# Fitting a helical minibinder to phosphoribosylglycinamide formyltransferase

A surface that mixes charged side chains, exposed backbone and greasy patches poses a chemical dilemma. A binder gains by covering the nonpolar parts, but each polar group it buries loses water and needs a new partner. Here a 78-residue minibinder lays two helices across such a site on phosphoribosylglycinamide formyltransferase, a purine biosynthesis enzyme, from the Terrabacteria group.

Target sequence: MKGHSTPTARIAVLISGFGSNLQAIIDACDAGQLPARVVVVISNRKDAYGLVRAERAGIPAVYFPLKPYLQDGRGRRQYDADLAELVAGYSPDWIALAGWMHVLSNAFLQRFPGRVINLHPALPGQFPGTDAITRAYQAFREGRITHTGVMIHFVPDEGVDCGPVIVSEEVPIYPEDTLEALEARVHAVEHRLYVEALRRLIAGEVPPPK

Starting binder sequence: QEEDAEEFFEEMFNEIKEGAKKYEDDEEVGEILKHMEKQAKSEIEEIEEGGTFTEEDMRNIKEFRREVRIFVREAQEQ

Modelled complex:
């Protein structure tokens, strides 16, 4: 009897778009690199390709739109509460935000203390919010930095891109880089680093956030 | 503004259409670009119908455009 010393971890993945980080996670699970499986993929955006990736992998793919909640006055906090109930129905150990463009409130986050993680394509404390790679590129062109990075971090509360860091990696910027070259280099690090972060979490190598 | 968001999506839509045409002989790359085109159309339609422009809409527009550019670059480089 093999492979039963550590239970298979259950991962819920939230996406809004292409889902390249989702695919890296799926591939790592299939390859046995992660003792885990993706149990649901949820998108807040219609026709996000990440849902196609889930369907091809035999994973439940759920479209859960925000706009009806805004239009009928239930609001963002009720959306988050209902999303939490939906996700809880799949009994995940970890919730991975992988290109999820909706900022979650505590109505979601407090349902999963210590279990929500996110990727930000910058080093800790740098370039919070949108366009982090573009802003890093401009800072480099202005002589303010020489490198950027990628971090995977916990999301314990409503703070944007500022939770406890699980793992980070520097990404160099070169004078000859186009923005597109930098974006591609950062993306390659994203895929590898997300899988490594999950591996550490599942192996118990990361202390839980306070 | 809402009109600025629609302009960004229309530009992305055109970029995706050109990529899909360029890679039409690559069945896998072409299929993905056609699906990206479908998502871009859905986003434009929601903006035109719903009317409310939000910071979340702008974040999604920018990230989606970034995803398209990276995918096309990867297709060129194999």
């Amino acid at each position: 009897m093999k492979g039963h010393s550590t239970p298979t971890a259950r991962i819920a993945v939230l996406i809004s778009g292409f889902g390249s980080n989702l695919q890296a996670i799926i591939d790592a699970c299939d390859a046995g690199q992660l003792p885990a499986r993706v149990v649901v993929v949820i998108s807040n955006r219609k026709d996000a390709y990440g849902l196609v990736r889930a369907e091809r992998a035999g994973i439940p793919a759920v479209y859960f739109p925000l706009k009806p909640y805004l239009q009928d006055g239930r609001g963002r906090r009720q959306y988050d509460a209902d999303l939490a109930e939906l996700v809880a129905g799949y009994s995940p150990d970890w919730i991975a935000l992988a290109g999820w463009m909706h900022v979650l409130s505590n109505a979601f986050l407090q349902r999963f203390p210590g279990r929500v993680i996110n990727l930000h394509p910058a080093l800790p404390g740098q370039f919070p919010g949108t366009d982090a790679i573009t802003r890093a590129y401009q800072a480099f062109r202005e002589g303010r930095i020489t490198h950027t990075g990628v971090m995977i971090h916990f999301v314990p509360d409503e703070g944007v891109d500022c939770g406890p860091v699980i793992v980070s990696e520097e990404v160099p910027i070169y004078p000859e880089d186009t923005l597109e070259a930098l974006e591609a280099r950062v993306h390659a690090v994203e895929h590898r680093l997300y899988v490594e972060a999950l591996r550490r979490l599942i192996a118990g190598e990361v202390p839980p956030p306070k | 503004q809402e009109e600025d968001a629609e302009e960004f999506f229309e530009e992305m839509f055109n970029e995706i259409k050109e990529g899909a045409k360029k890679y039409e002989d690559d069945e896998e790359v072409g299929e993905i670009l056609k699906h990206m085109e479908k998502q871009a159309k859905s986003e434009i339609e929601e903006i035109e119908e719903g009317g409310t422009f939000t910071e979340e809409d702008m974040r999604n527009i920018k990230e989606f455009r970034r995803e398209v550019r990276i995918f096309v670059r990867e297709a060129q480089e194999q």

All structures and outcomes here come from computation, not experiment. Each variant edits the current lead, the best binder so far, which is initially the starting design.

## E31K/Q39M

In binder helix 2, Glu31 forms a salt bridge with target Arg56, while Gln39 hydrogen-bonds to the target's Ser16 backbone and rests against its Asp47 and Ala48. If we introduce E31K/Q39M, we see looser predicted binding.

Lys31 finds no steady partner. Met39 touches target Gly17, Asp47, Ala48 and Tyr49 but loses the hydrogen bond. Either lost polar interaction could be responsible.

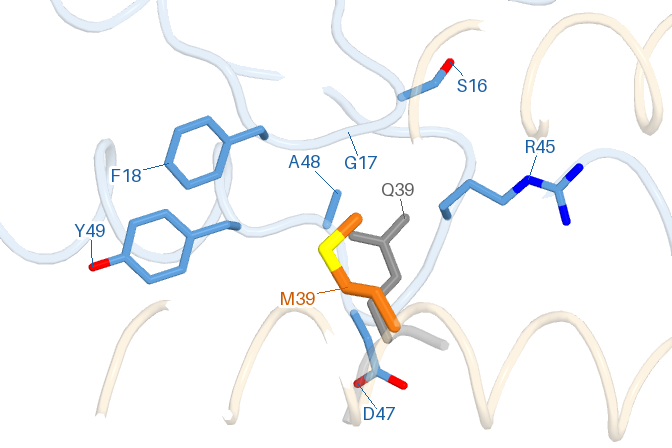
Q39M, with the old side chain gray, the new one orange and target residues, including Ser16, Asp47 and Tyr49, blue. Dashes in these pictures mark polar contacts in a single prediction; the description keeps to bonds found in a majority of the models.

## E43R

Consider E43R, which replaces the helix 2 glutamate paired with target Arg45. Relative to the current lead, predicted affinity falls sharply.

The variant cannot be placed reliably on the target, so its contacts are unknown. Turning an attraction into a repulsion between arginines is a plausible cause.

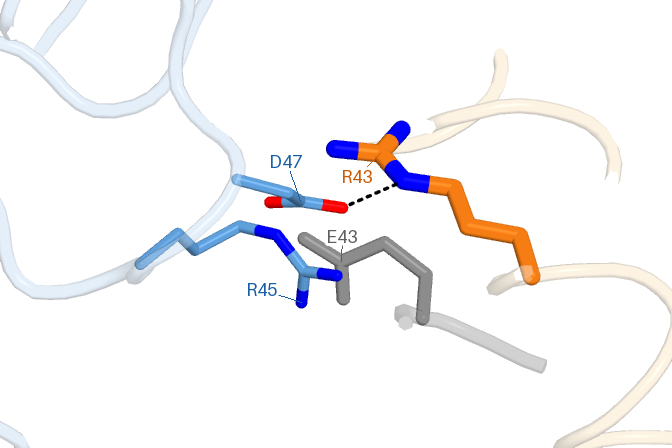
E43R beside target Arg45 and Asp47.

## R73I

Arg73, in binder helix 3, lies against target Glu180 and Ala181. In our computational screen, R73I is predicted to leave binding about unchanged, so the current lead stays.

Ile73 still touches target Glu180, and binder Glu74 gains a hydrogen bond to target His187. A positive charge seems dispensable here.

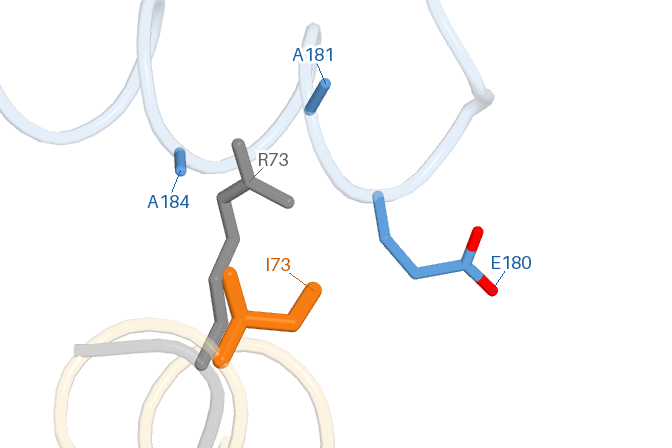
R73I beside target Glu180, Ala181 and Ala184.

## E31M/E56Q

Binder Glu31 pairs with target Arg56. Glu56, in helix 3, pairs with target Arg76 and both touches and hydrogen-bonds to target His102. I'd call E31M/E56Q a predicted loser for binding.

Met31 makes no lasting contact, and Gln56 trades its old partners for a hydrogen bond to the target's Met101 backbone. Losing the salt bridges probably hurts, though their effects cannot be separated.

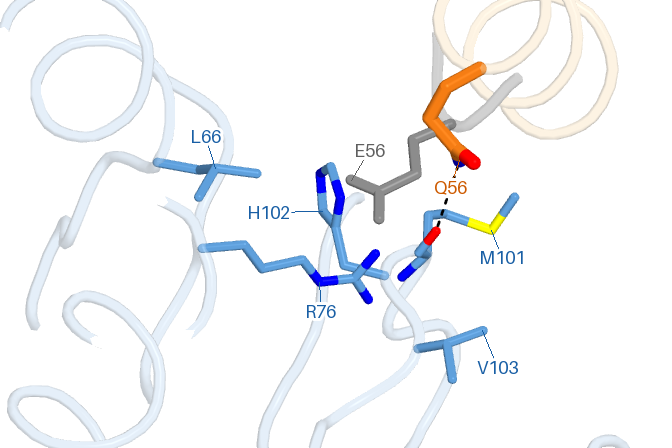
E56Q among target Arg76, Met101 and His102.

## E56V/K62R

Here binder Glu56, the partner of target Arg76 and His102, changes alongside Lys62, which pairs with target Asp131. If we introduce E56V/K62R, modelled binding loosens.

Arg62 preserves its salt bridge, whereas Val56 has no consistent contact. Suspicion falls on the short, uncharged valine, although neither edit is tested alone.

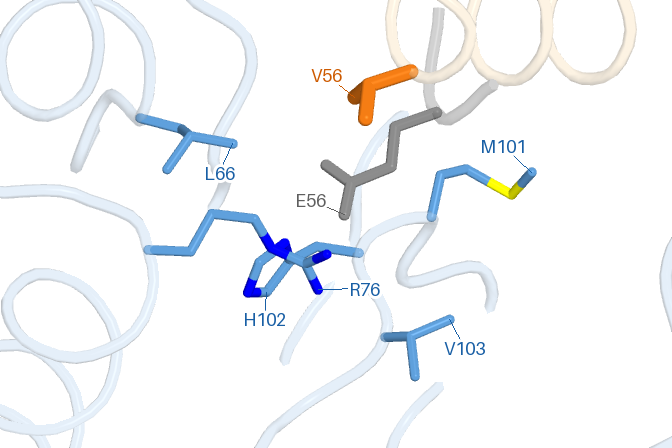
E56V near target Arg76, His102 and Val103.

## E43D/E56M

Consider E43D/E56M, which shortens the acid facing target Arg45 and removes the one facing target Arg76 and His102. Computed affinity is lower than the current lead's.

Asp43 keeps its salt bridge, but Met56 only grazes target Met101. Amide, branched and flexible nonpolar replacements at binder position 56 all accompany setbacks, suggesting that the carboxylate matters, though each comes with a second edit.

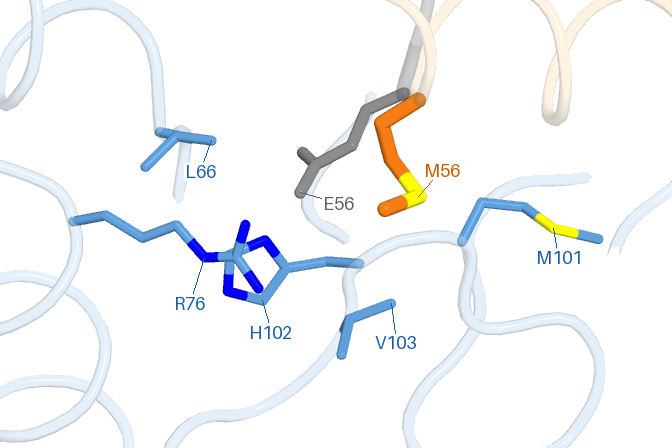
E56M near target Arg76, Met101 and His102.

## E67T/I70H

In binder helix 3, Glu67 touches target Gly17 and Phe18 and hydrogen-bonds to the latter's backbone. Ile70 rests on target Glu183 and His187. Our screen predicts that E67T/I70H weakens binding.

Thr67 retains only the packing against target Phe18, and His70 only that against target His187. Binder Gln39 also loses its hydrogen bond. A generally looser fit may explain the result.

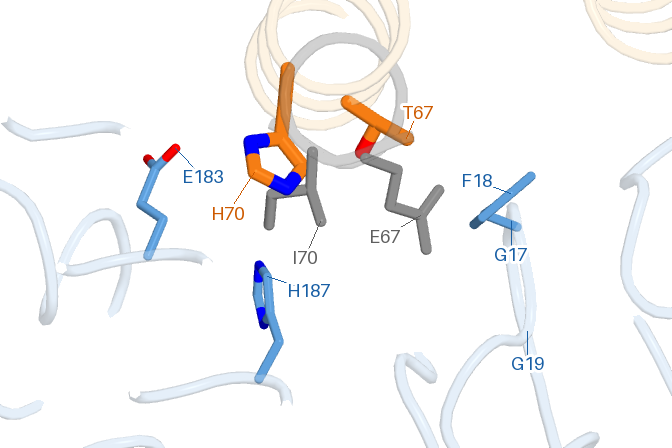
E67T and I70H with target Gly17, Phe18, Glu183 and His187.

## Q39F

Binder Gln39 hydrogen-bonds to the target's Ser16 backbone and leans on its Asp47 and Ala48. I'd call Q39F a predicted winner for binding, and it becomes the current lead.

Phe39 gives up the hydrogen bond and lies against the target loop at Arg45, Asp47 and Ala48. A broad, rigid ring probably covers this surface well enough to repay the loss. Methionine also packed here, but its pairing with E31K prevents a fair comparison.

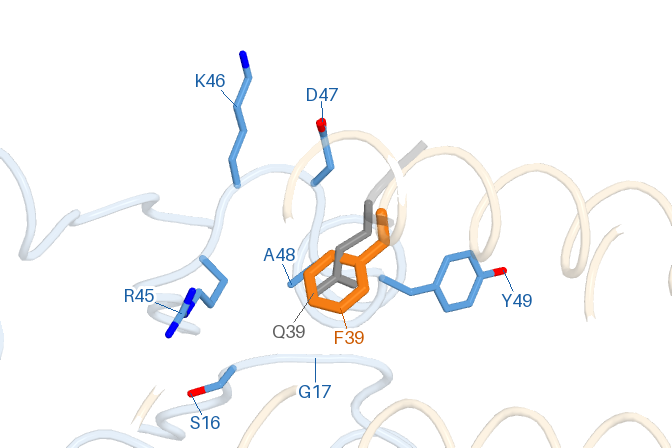
Q39F beside target Ser16, Arg45, Asp47 and Ala48.

## K38R/S42P

Binder Lys38 and Ser42 both hold target Asp47, through a salt bridge and a hydrogen bond respectively. If we introduce K38R/S42P, we see much looser predicted binding.

No trustworthy bound arrangement emerges, so contacts cannot explain this. Proline lacks the backbone NH that a helix needs and may distort helix 2, though arginine could contribute too.

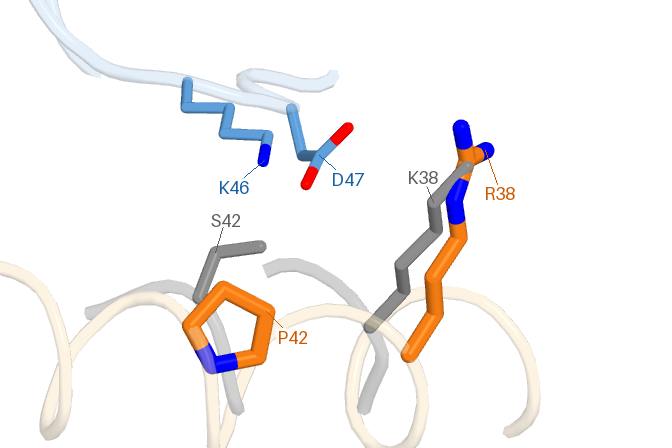
K38R and S42P, laid onto the earlier design's pose, with target Lys46 and Asp47.

## N60Y

Consider N60Y. In the current lead, Asn60 of helix 3 hydrogen-bonds to the target's Ser16 backbone and touches its Met101. The edit greatly lowers predicted affinity.

Tyr60 keeps both interactions and adds target Arg45, but binder Lys38 and Ser42 lose their polar bonds to target Asp47. The bulky ring may shift the neighbouring helix's fit, a reason always to look beyond the edited residue.

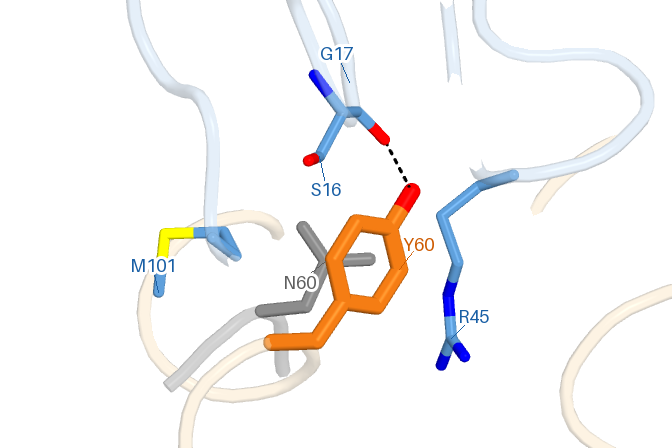
N60Y among target Ser16, Gly17, Arg45 and Met101.

## S42Q

Binder Ser42 sits against target Asp47 and hydrogen-bonds to it. In our screen, S42Q is predicted to weaken binding.

Gln42 instead touches target Lys46 and bonds to its backbone, while binder Glu46 switches from target Lys67 to Arg45. The longer side chain seems to overshoot a partner that serine reaches comfortably.

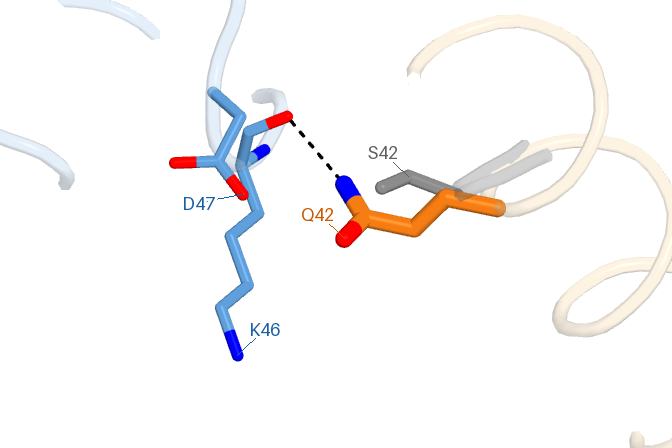
S42Q beside target Lys46 and Asp47.

## E49D/E67Q

Binder Glu49 has no steady target partner, while Glu67 now touches target Phe18 and hydrogen-bonds to target Ser20. I'd call E49D/E67Q roughly neutral for predicted binding, and it is not kept.

Asp49 remains unengaged, and Gln67 keeps only the Phe18 contact. The bond to target Ser20 apparently contributes little.

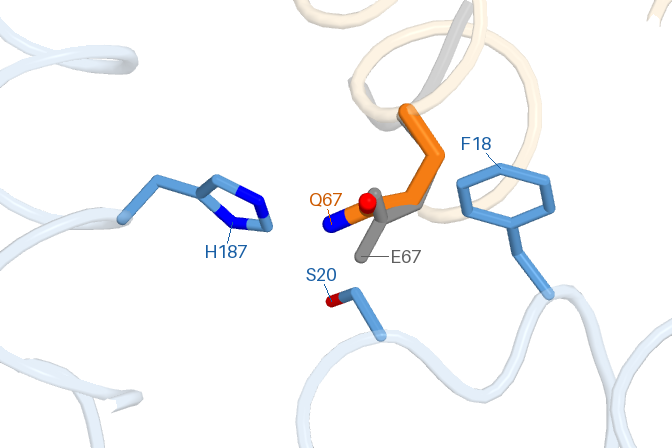
E67Q with target Phe18, Ser20 and His187.

## G50L/E67D

Gly50, in binder helix 2, just brushes target Lys67, while binder Glu67 contacts target Phe18 and Ser20. If we introduce G50L/E67D, we see tighter predicted binding, and both edits join Q39F in the current lead.

Leu50 nestles against target Lys67 and Gln71, and binder Glu49 takes over from Glu46 in engaging that lysine. Asp67 still touches target Phe18. Leucine plausibly helps by covering the hydrocarbon stems of polar side chains and favoring a helix more than glycine does, but neither edit is isolated.

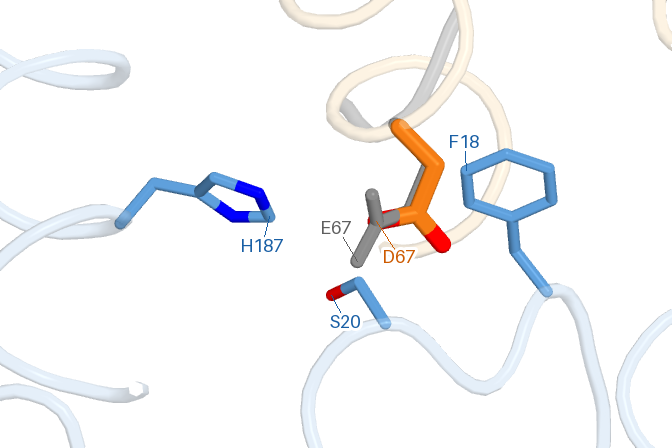
E67D with target Phe18, Ser20 and His187.

## R73Y

Consider R73Y, at a binder arginine that now only skims target Ala181 and Ala184. Predicted affinity is neither appreciably raised nor lowered, so arginine stays.

Tyr73 covers target Glu180, Ala181 and Ala184. Elsewhere, target Lys67 swaps its salt bridge from binder Glu49 to Asp57. Gains and losses may cancel, or, as isoleucine also suggests, this position may matter little.

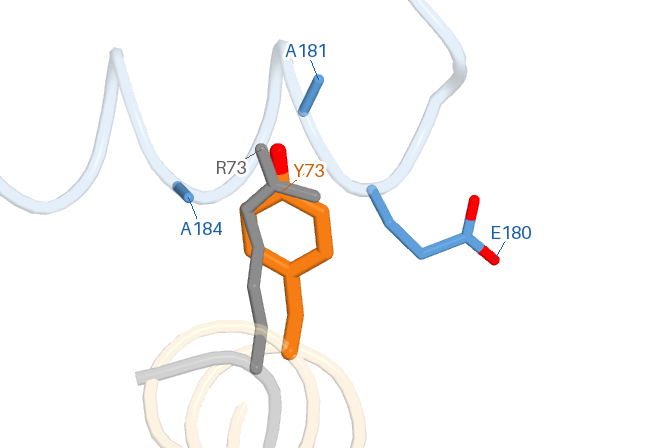
R73Y beside target Glu180, Ala181 and Ala184.

## E46D

Binder Glu46 now makes only glancing contact with target Tyr63 and Lys67. Our screen predicts essentially unchanged binding for E46D, and the current lead stands.

Asp46 settles against target Lys67 while binder Glu49 stops packing there, which looks like an even exchange.

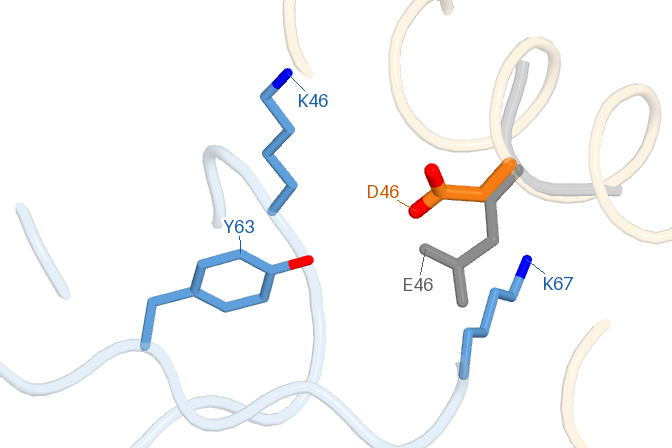
E46D near target Lys46, Tyr63 and Lys67.

## What this target wants from a binder

The best design overall carries Q39F/G50L/E67D. It is predicted to bind far better than the starting design, with a confidently modelled interface.

Final binder sequence: QEEDAEEFFEEMFNEIKEGAKKYEDDEEVGEILKHMEKFAKSEIEEIEELGTFTEEDMRNIKEFRRDVRIFVREAQEQ

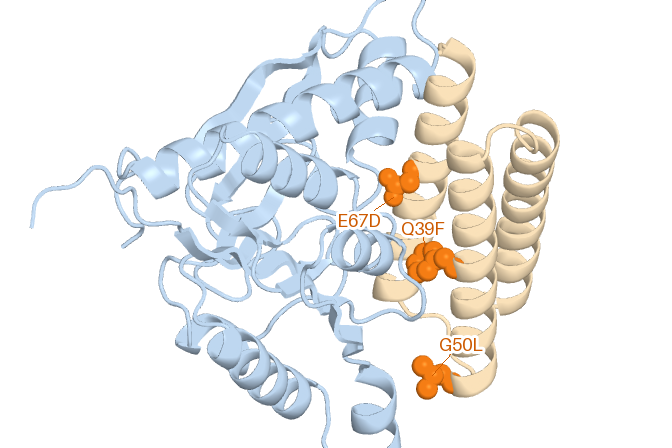
The final complex, with the target pale blue, the binder pale orange and the Q39F, G50L and E67D side chains as orange spheres.

On binder helix 2, the predictions favor phenylalanine at 39 against the target's Arg45–Ala48 loop, with Lys38 and a small Ser42 holding target Asp47. They also favor Leu50 against target Lys67 and Gln71, at least together with binder Asp67. Acids appear preferred at binder positions 43 and 56, facing target Arg45 and Arg76.

Binder Ile32, Met36 and Phe71 give target Phe18 nonpolar company, although no variant tests them. Binder Ile70 covers target Glu183 and His187, and a positive side chain at 62 pairs with target Asp131. Binder positions 46, 67 and 73 seem more forgiving.

The predictions argue against reversing the charge at 43, placing a bulky ring at 60 or lengthening 42, and, less directly, against proline at 42 or removing the acid at 56. They favor added packing that leaves the charged network around target Arg45, Asp47 and Arg76 intact.